# A minibinder against a CZB domain

The binder covers a mostly helical surface on a CZB domain-containing protein from Sulfurimonadaceae, where the start of the target's chain lies beside its later helices. All structures and binding effects here are computed, not measured, and may be mistaken.

Target sequence: MFKANGYKTVFRQEVHTEFASEKECRLGKWYDNGIGYEKFSKCPSYTKMAAPHKEVHESIKKAVECVEKGTCTQESQNVMTYFNQAEEASKHVIEILTQLLKEEKNLRHSL

Starting binder, 65 residues: SIIRELIDFVIYKLRKKGASDETIEYVTSTVKSALEIAESNKKFRKLSLKLIKPFVRSFINSDNF

A model of the two together, with the target as the first chain:
Amino acid sequence: MFKANGYKTVFRQEVHTEFASEKECRLGKWYDNGIGYEKFSKCPSYTKMAAPHKEVHESIKKAVECVEKGTCTQESQNVMTYFNQAEEASKHVIEILTQLLKEEKNLRHSL
Amino acid sequence: SIIRELIDFVIYKLRKKGASDETIEYVTSTVKSALEIAESNKKFRKLSLKLIKPFVRSFINSDNF
Repeated sequence: MFKANGYKTVFRQEVHTEFASEKECRLGKWYDNGIGYEKFSKCPSYTKMAAPHKEVHESIKKAVECVEKGTCTQESQNVMTYFNQAEEASKHVIEILTQLLKEEKNLRHSL
Repeated sequence: SIIRELIDFVIYKLRKKGASDETIEYVTSTVKSALEIAESNKKFRKLSLKLIKPFVRSFINSDNF
């Protein structure tokens, strides 16, 4: 819901939700201390997820800064760029998650 | 209405991708609110309309974190 809350913040021009760090969101907890760590931490691609995951959070935080400043119409192109960066980074996270499923399956079947 | 037709199309796309009823309600209520704000607030109309498509796509193509 973190990325969705970014869009809603701009739609409403109101800050109602605090934006958690990448370590405090559901995916971050899953990665650091959750089932994700337990099942996937030995996978070659596991550590690759941190950078694009952080980029999603940072890009969304930047995209919504204009709301508190009241500058979103003046910064409209920057806002669109930050959301686009978040979407591209999110695609990268999903690609890595998909790769982890394949790698975990291969590790289970190896001797 | 145009808004109703857009909402029905969004519902159709989300159901085709296997979205839950809870997800469909969340996305459609958010889009409806965004469209109503865009209709009543000329200052932000252009930006809000530009953001609806990527917002909906994020639920079709990837999970929100």

Each variant carries substitutions in the binder and is compared with the reference, the best design so far. A variant predicted to bind better becomes the reference; otherwise its substitutions are dropped.

## The faces of helices 2 and 3

Does changing tyrosine 26 to phenylalanine and phenylalanine 55 to methionine gain or lose affinity?

Prediction: It loses affinity. In the reference, Tyr26 of helix 2 rests on target Met1 and Ala4, and Phe55 of helix 3 on target Ala4, Tyr7 and Phe11. The variant cannot be placed reliably, so the cause remains open.

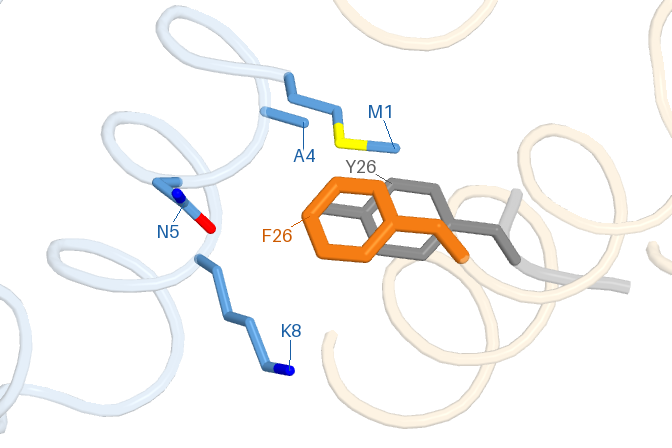
Tyrosine 26 to phenylalanine near target Met1, Ala4, Asn5 and Lys8, with the old side chain gray, the new orange and target residues blue. Only one of the repeated predictions is pictured each time, with dashes for its possible hydrogen bonds; the discussion ignores those that don't recur across predictions.

Good or bad for binding: tyrosine 26 to isoleucine with serine 62 to phenylalanine?

Prediction: Bad. Position 26 gives up its ring, while loop residue Ser62, which only grazes target Ile94, becomes bulky. Again no dependable arrangement emerges.

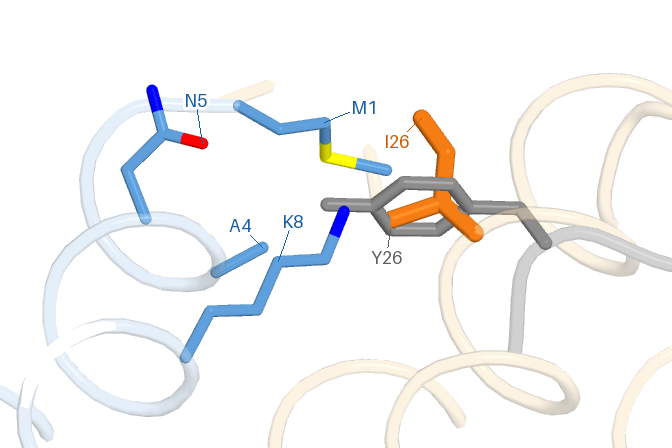
Tyrosine 26 to isoleucine near target Met1, Ala4, Asn5 and Lys8.

What would you expect from phenylalanine 44 to histidine, leucine 51 to isoleucine and phenylalanine 59 to glycine?

Prediction: Probably much weaker binding, with no clear placement. In the reference, Phe44 meets target Gln13 and Thr73, Phe59 meets target Ala4, and Leu51 nestles among target Tyr7, Val10, Phe11, Met80 and Phe83. Disturbing these hydrophobic contacts together may cost too much.

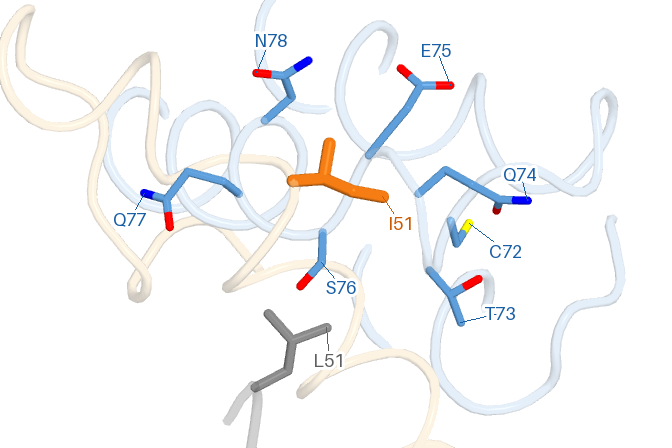
Leucine 51 to isoleucine, overlaid on the earlier pose, with target residues Cys72 to Asn78.

Does affinity rise or fall with isoleucine 37 to threonine and serine 48 to asparagine?

Prediction: It rises, and both are kept. Position 37 trades packing on target Arg12 for a light touch on Phe11, while Asn48 settles against that ring, which serine only brushed. Binder Tyr26 and Ser33 gain hydrogen bonds to target Asn5 and Arg12, respectively, suggesting a better-seated helix 2.

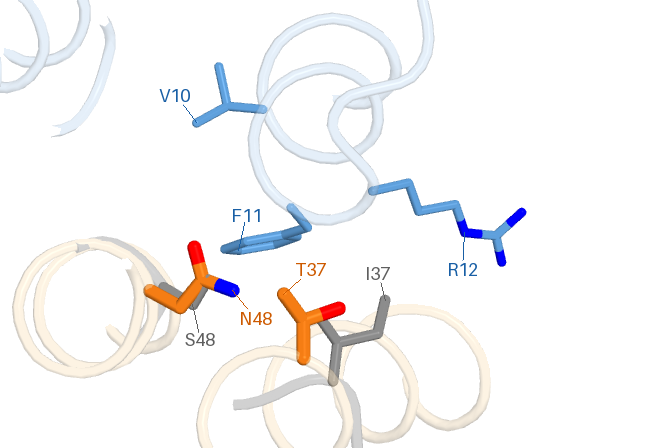
Isoleucine 37 to threonine and serine 48 to asparagine beside target Val10, Phe11 and Arg12.

## The tail and the helical contacts

Helpful or harmful: proline 54 to leucine with phenylalanine 65 to isoleucine?

Prediction: Harmful. Leu54 extends proline's contact with target Tyr7 to Met80, Phe83 and Asn84. However, the binder's last residue loses its backbone bond to target Met1 and its packing around Leu27 and Val93. Helix 2's new hydrogen bonds also vanish, and these losses may outweigh the gain.

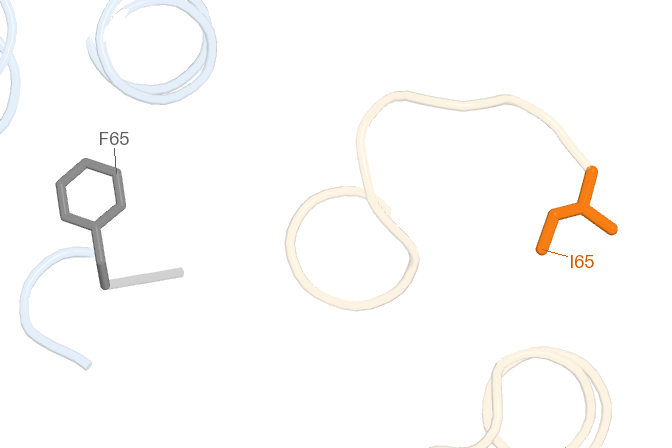
Phenylalanine 65 to isoleucine, with the old binder overlaid on the new pose and no target residue close enough to draw.

What might tyrosine 26 to histidine and leucine 51 to tyrosine do to binding?

Prediction: Probably weaken it greatly. The model finds no trustworthy arrangement. A tyrosine could crowd the hydrophobic site that Leu51 fills, though histidine might also fail to reproduce Tyr26's packing and its bond to target Asn5.

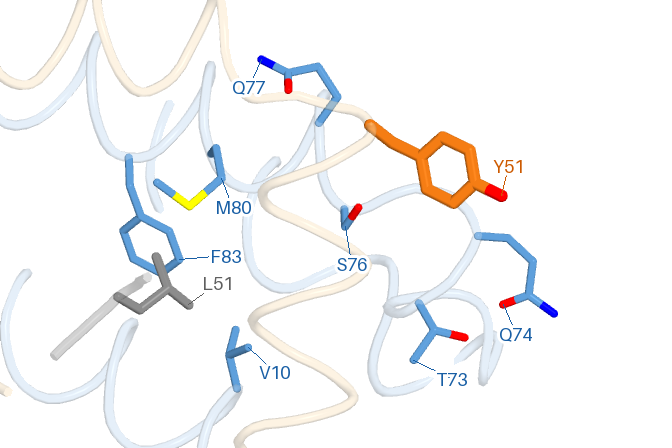
Leucine 51 to tyrosine, overlaid on the earlier pose, near target Val10, Ser76, Met80 and Phe83.

Is affinity gained or lost with phenylalanine 44 to leucine and phenylalanine 65 to isoleucine?

Prediction: Gained, and both carry forward. Leu44 keeps target Gln13 but releases Thr73. This time Ile65 stays engaged, packing on target Ser90, Val93 and Ile94 while backbone bonding extends from Met1 to Phe2 and Lys3. Isoleucine favors extended backbones, which may suit this pairing, but its effect seems to depend on the accompanying substitution.

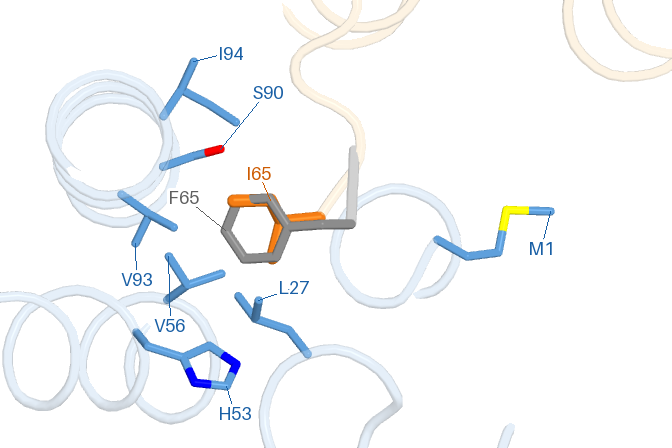
Phenylalanine 65 to isoleucine among target Met1, Leu27, Ser90, Val93 and Ile94.

Good or bad for binding: leucine 47 to tyrosine?

Prediction: Very bad. Leu47, on helix 3, fits against target Cys72, Ser76 and Met80, and this substitution alone leaves the binder without a reliable placement. The larger, rigid side chain plausibly does not fit.

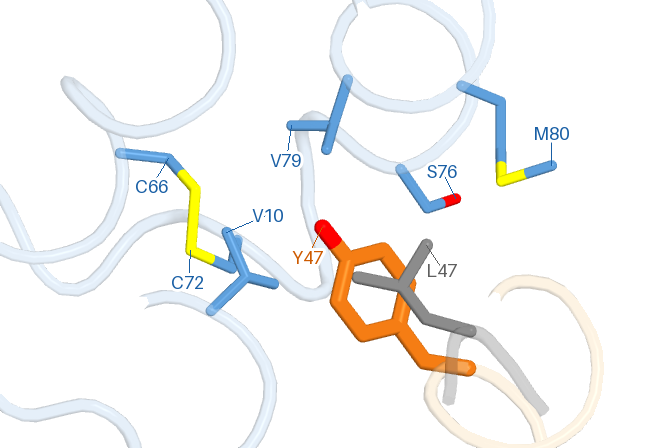
Leucine 47 to tyrosine near target Cys72, Ser76, Val79 and Met80.

How would you expect tyrosine 26 to isoleucine and asparagine 41 to aspartate to affect binding?

Prediction: Probably weaken it sharply. Tyr26 lies against target Met1 and Lys8, whereas isoleucine only skims Lys8, perhaps for lack of reach. Loop position 41 loses its faint touch on target Thr73, and the tail loses backbone bonds to target Lys3.

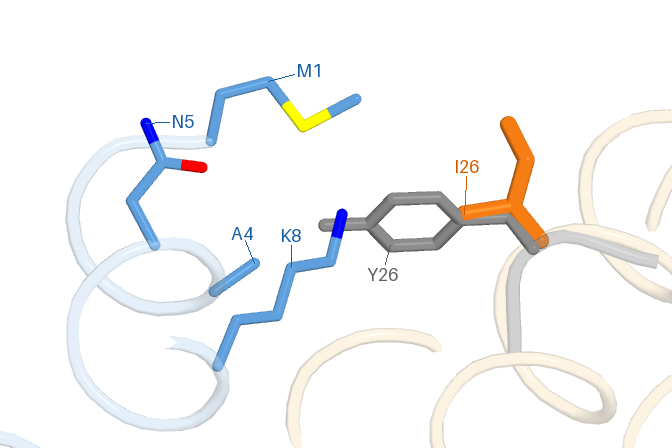
Tyrosine 26 to isoleucine beside target Met1, Ala4, Asn5 and Lys8.

## Helix 1 and the edges of the site

Does isoleucine 3 to aspartate gain or lose affinity?

Prediction: It gains affinity, and Asp3 stays. Neither side chain at this helix 1 position holds a steady contact, so the effect looks indirect. Binder Thr37 gains packing on target Phe11 and Gln13, plus a hydrogen bond to Phe11's backbone. Aspartate often stabilizes the start of a helix, but the contacts cannot confirm that explanation.

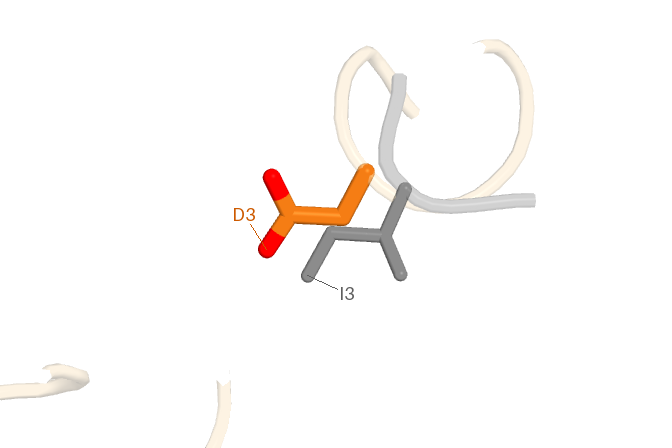
Isoleucine 3 to aspartate, with no target residue close enough to draw.

Better or worse for binding: threonine 37 to isoleucine with isoleucine 65 to phenylalanine?

Prediction: Worse. Lacking a hydroxyl, Ile37 loses the bond to target Phe11's backbone and packs only on Arg12. Phe65 reaches target Leu27, His53 and Val56 but gives up Ile94 and the backbone bond to Lys3. Either reversal could be responsible.

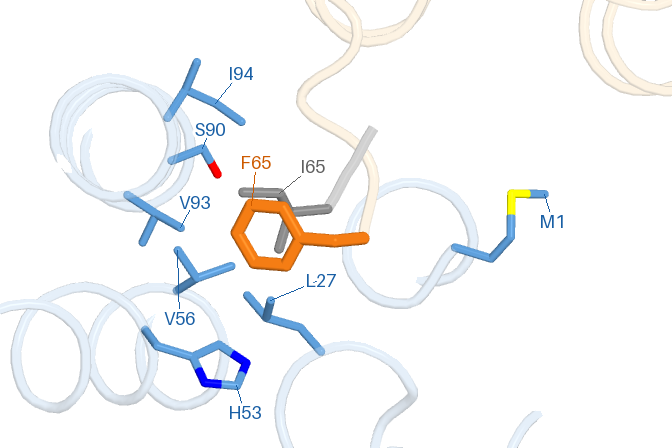
Isoleucine 65 to phenylalanine among target Leu27, His53, Val56, Val93 and Ile94.

What would you expect from leucine 47 to alanine and aspartate 63 to histidine?

Prediction: Probably far weaker binding. Ala47 only brushes target Ser76, abandoning Cys72 and Met80. In the tail, His63 keeps the backbone bond to target Lys3 and packs on Lys91 and Ile94, but loses aspartate's hydrogen bond to Ser90. Relieving the like-charge approach to target Glu87 apparently cannot compensate.

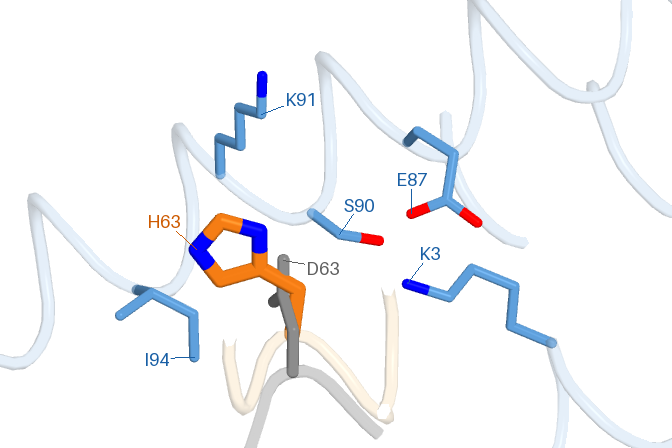
Aspartate 63 to histidine near target Lys3, Glu87, Ser90, Lys91 and Ile94.

Does affinity rise or fall with aspartate 63 to tyrosine alone?

Prediction: It falls steeply. Tyr63 makes no lasting contact, forfeiting the bonds to target Lys3 and Ser90, and binder Ile65 also loses its bond to Lys3. A small hydrogen-bond acceptor seems to secure the tail better than a ring.

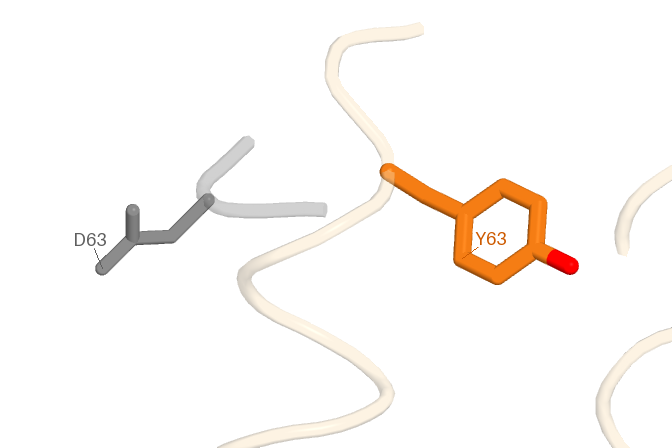
Aspartate 63 to tyrosine, with the old binder overlaid on the new pose and no target residue close enough to draw.

## Along the helices and adjoining loops

Good or bad for binding: serine 33 to alanine with asparagine 41 to serine?

Prediction: Bad. Alanine cannot make Ser33's hydrogen bond to target Arg12, and position 41 slips away from target Thr73. Binder Thr37 also loses its bond to target Phe11, suggesting that helix 2 loosens.

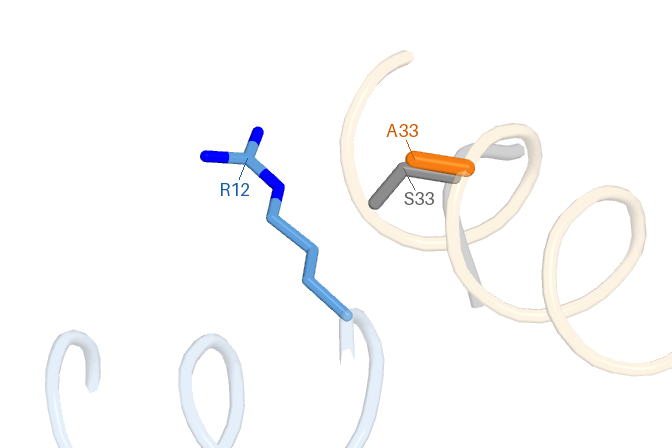
Serine 33 to alanine beside target Arg12.

What might leucine 51 to arginine, isoleucine 52 to valine and phenylalanine 55 to valine do?

Prediction: Probably weaken binding severely, leaving no credible placement. All three original side chains touch target Phe11. Putting a charge into this hydrophobic cluster while shrinking its neighbors is a likely cause.

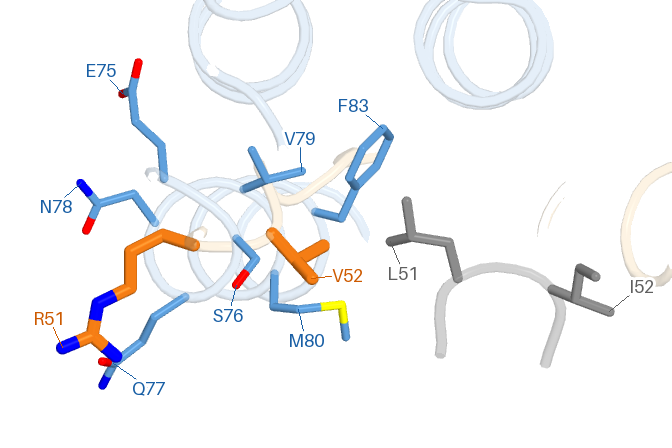
Leucine 51 to arginine and isoleucine 52 to valine, overlaid on the earlier pose, near target Ser76, Val79, Met80 and Phe83.

Is affinity gained or lost with lysine 50 to arginine, proline 54 to leucine and serine 62 to lysine?

Prediction: Gained, and all three are kept. Arg50 lies on target Met80 as lysine did, and position 62 still has no steady partner. Leu54 adds target Met80 and Phe83 to Tyr7, this time with the tail still attached. Binder Tyr26 now hydrogen-bonds to target Lys8, although Ser33 releases target Arg12. Leucine's wider hydrophobic coverage may help, but is not tested alone.

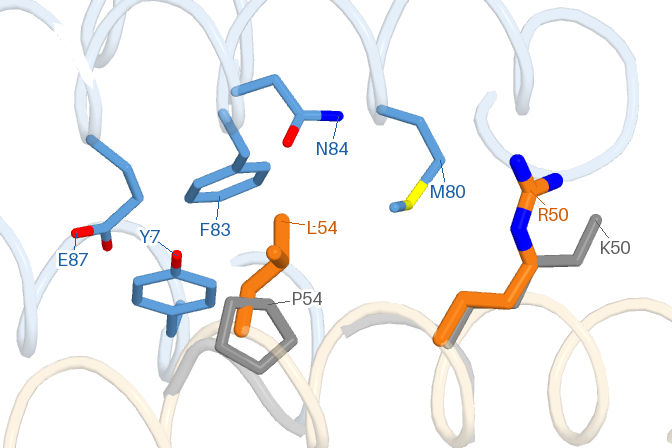
Proline 54 to leucine and lysine 50 to arginine near target Tyr7, Met80, Phe83, Asn84 and Glu87.

## What this target wants

That last variant is the best overall, with a confidently modelled interface and much stronger predicted binding than the start.

Final binder: SIDRELIDFVIYKLRKKGASDETIEYVTSTVKSALETAESNKKLRKLNLRLIKLFVRSFINKDNI

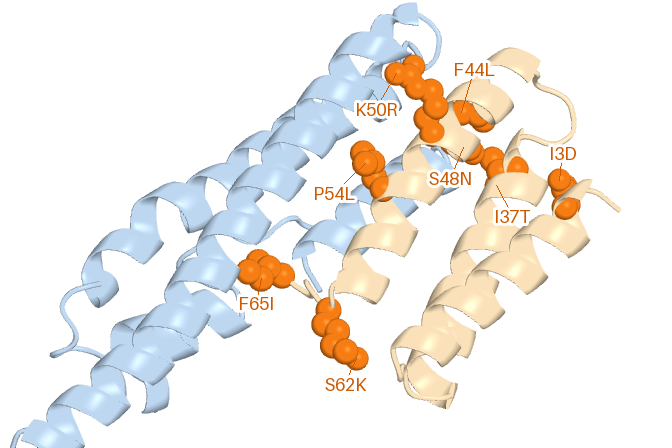
The final complex, with the target pale blue, the binder pale orange and side chains that differ from the start as orange spheres.

The predictions favor a hydrophobic helix 3, with binder Leu47, Leu51, Ile52, Leu54 and Phe55 covering the target patch of Tyr7, Val10, Phe11, Met80 and Phe83. On helix 2, they favor side chains that can both pack and hydrogen-bond: Tyr26 by target Met1 and Lys8, and Thr37 by target Phe11.

In the tail, they favor a small acidic residue at 63, which in the final model bonds to target Ser90 and forms a salt bridge with Lys3. Binder Ile65 pairs its backbone with target Phe2 and Lys3 and packs on Leu27, Val93 and Ile94. Aspartate is also preferred at binder position 3, away from the interface.

The clearest substitutions to avoid are tyrosines at binder positions 47 and 63, each predicted to be very costly alone. Replacing Tyr26, Leu51 or Phe55, or shrinking Leu47, also looks risky, though that evidence comes only from combined substitutions.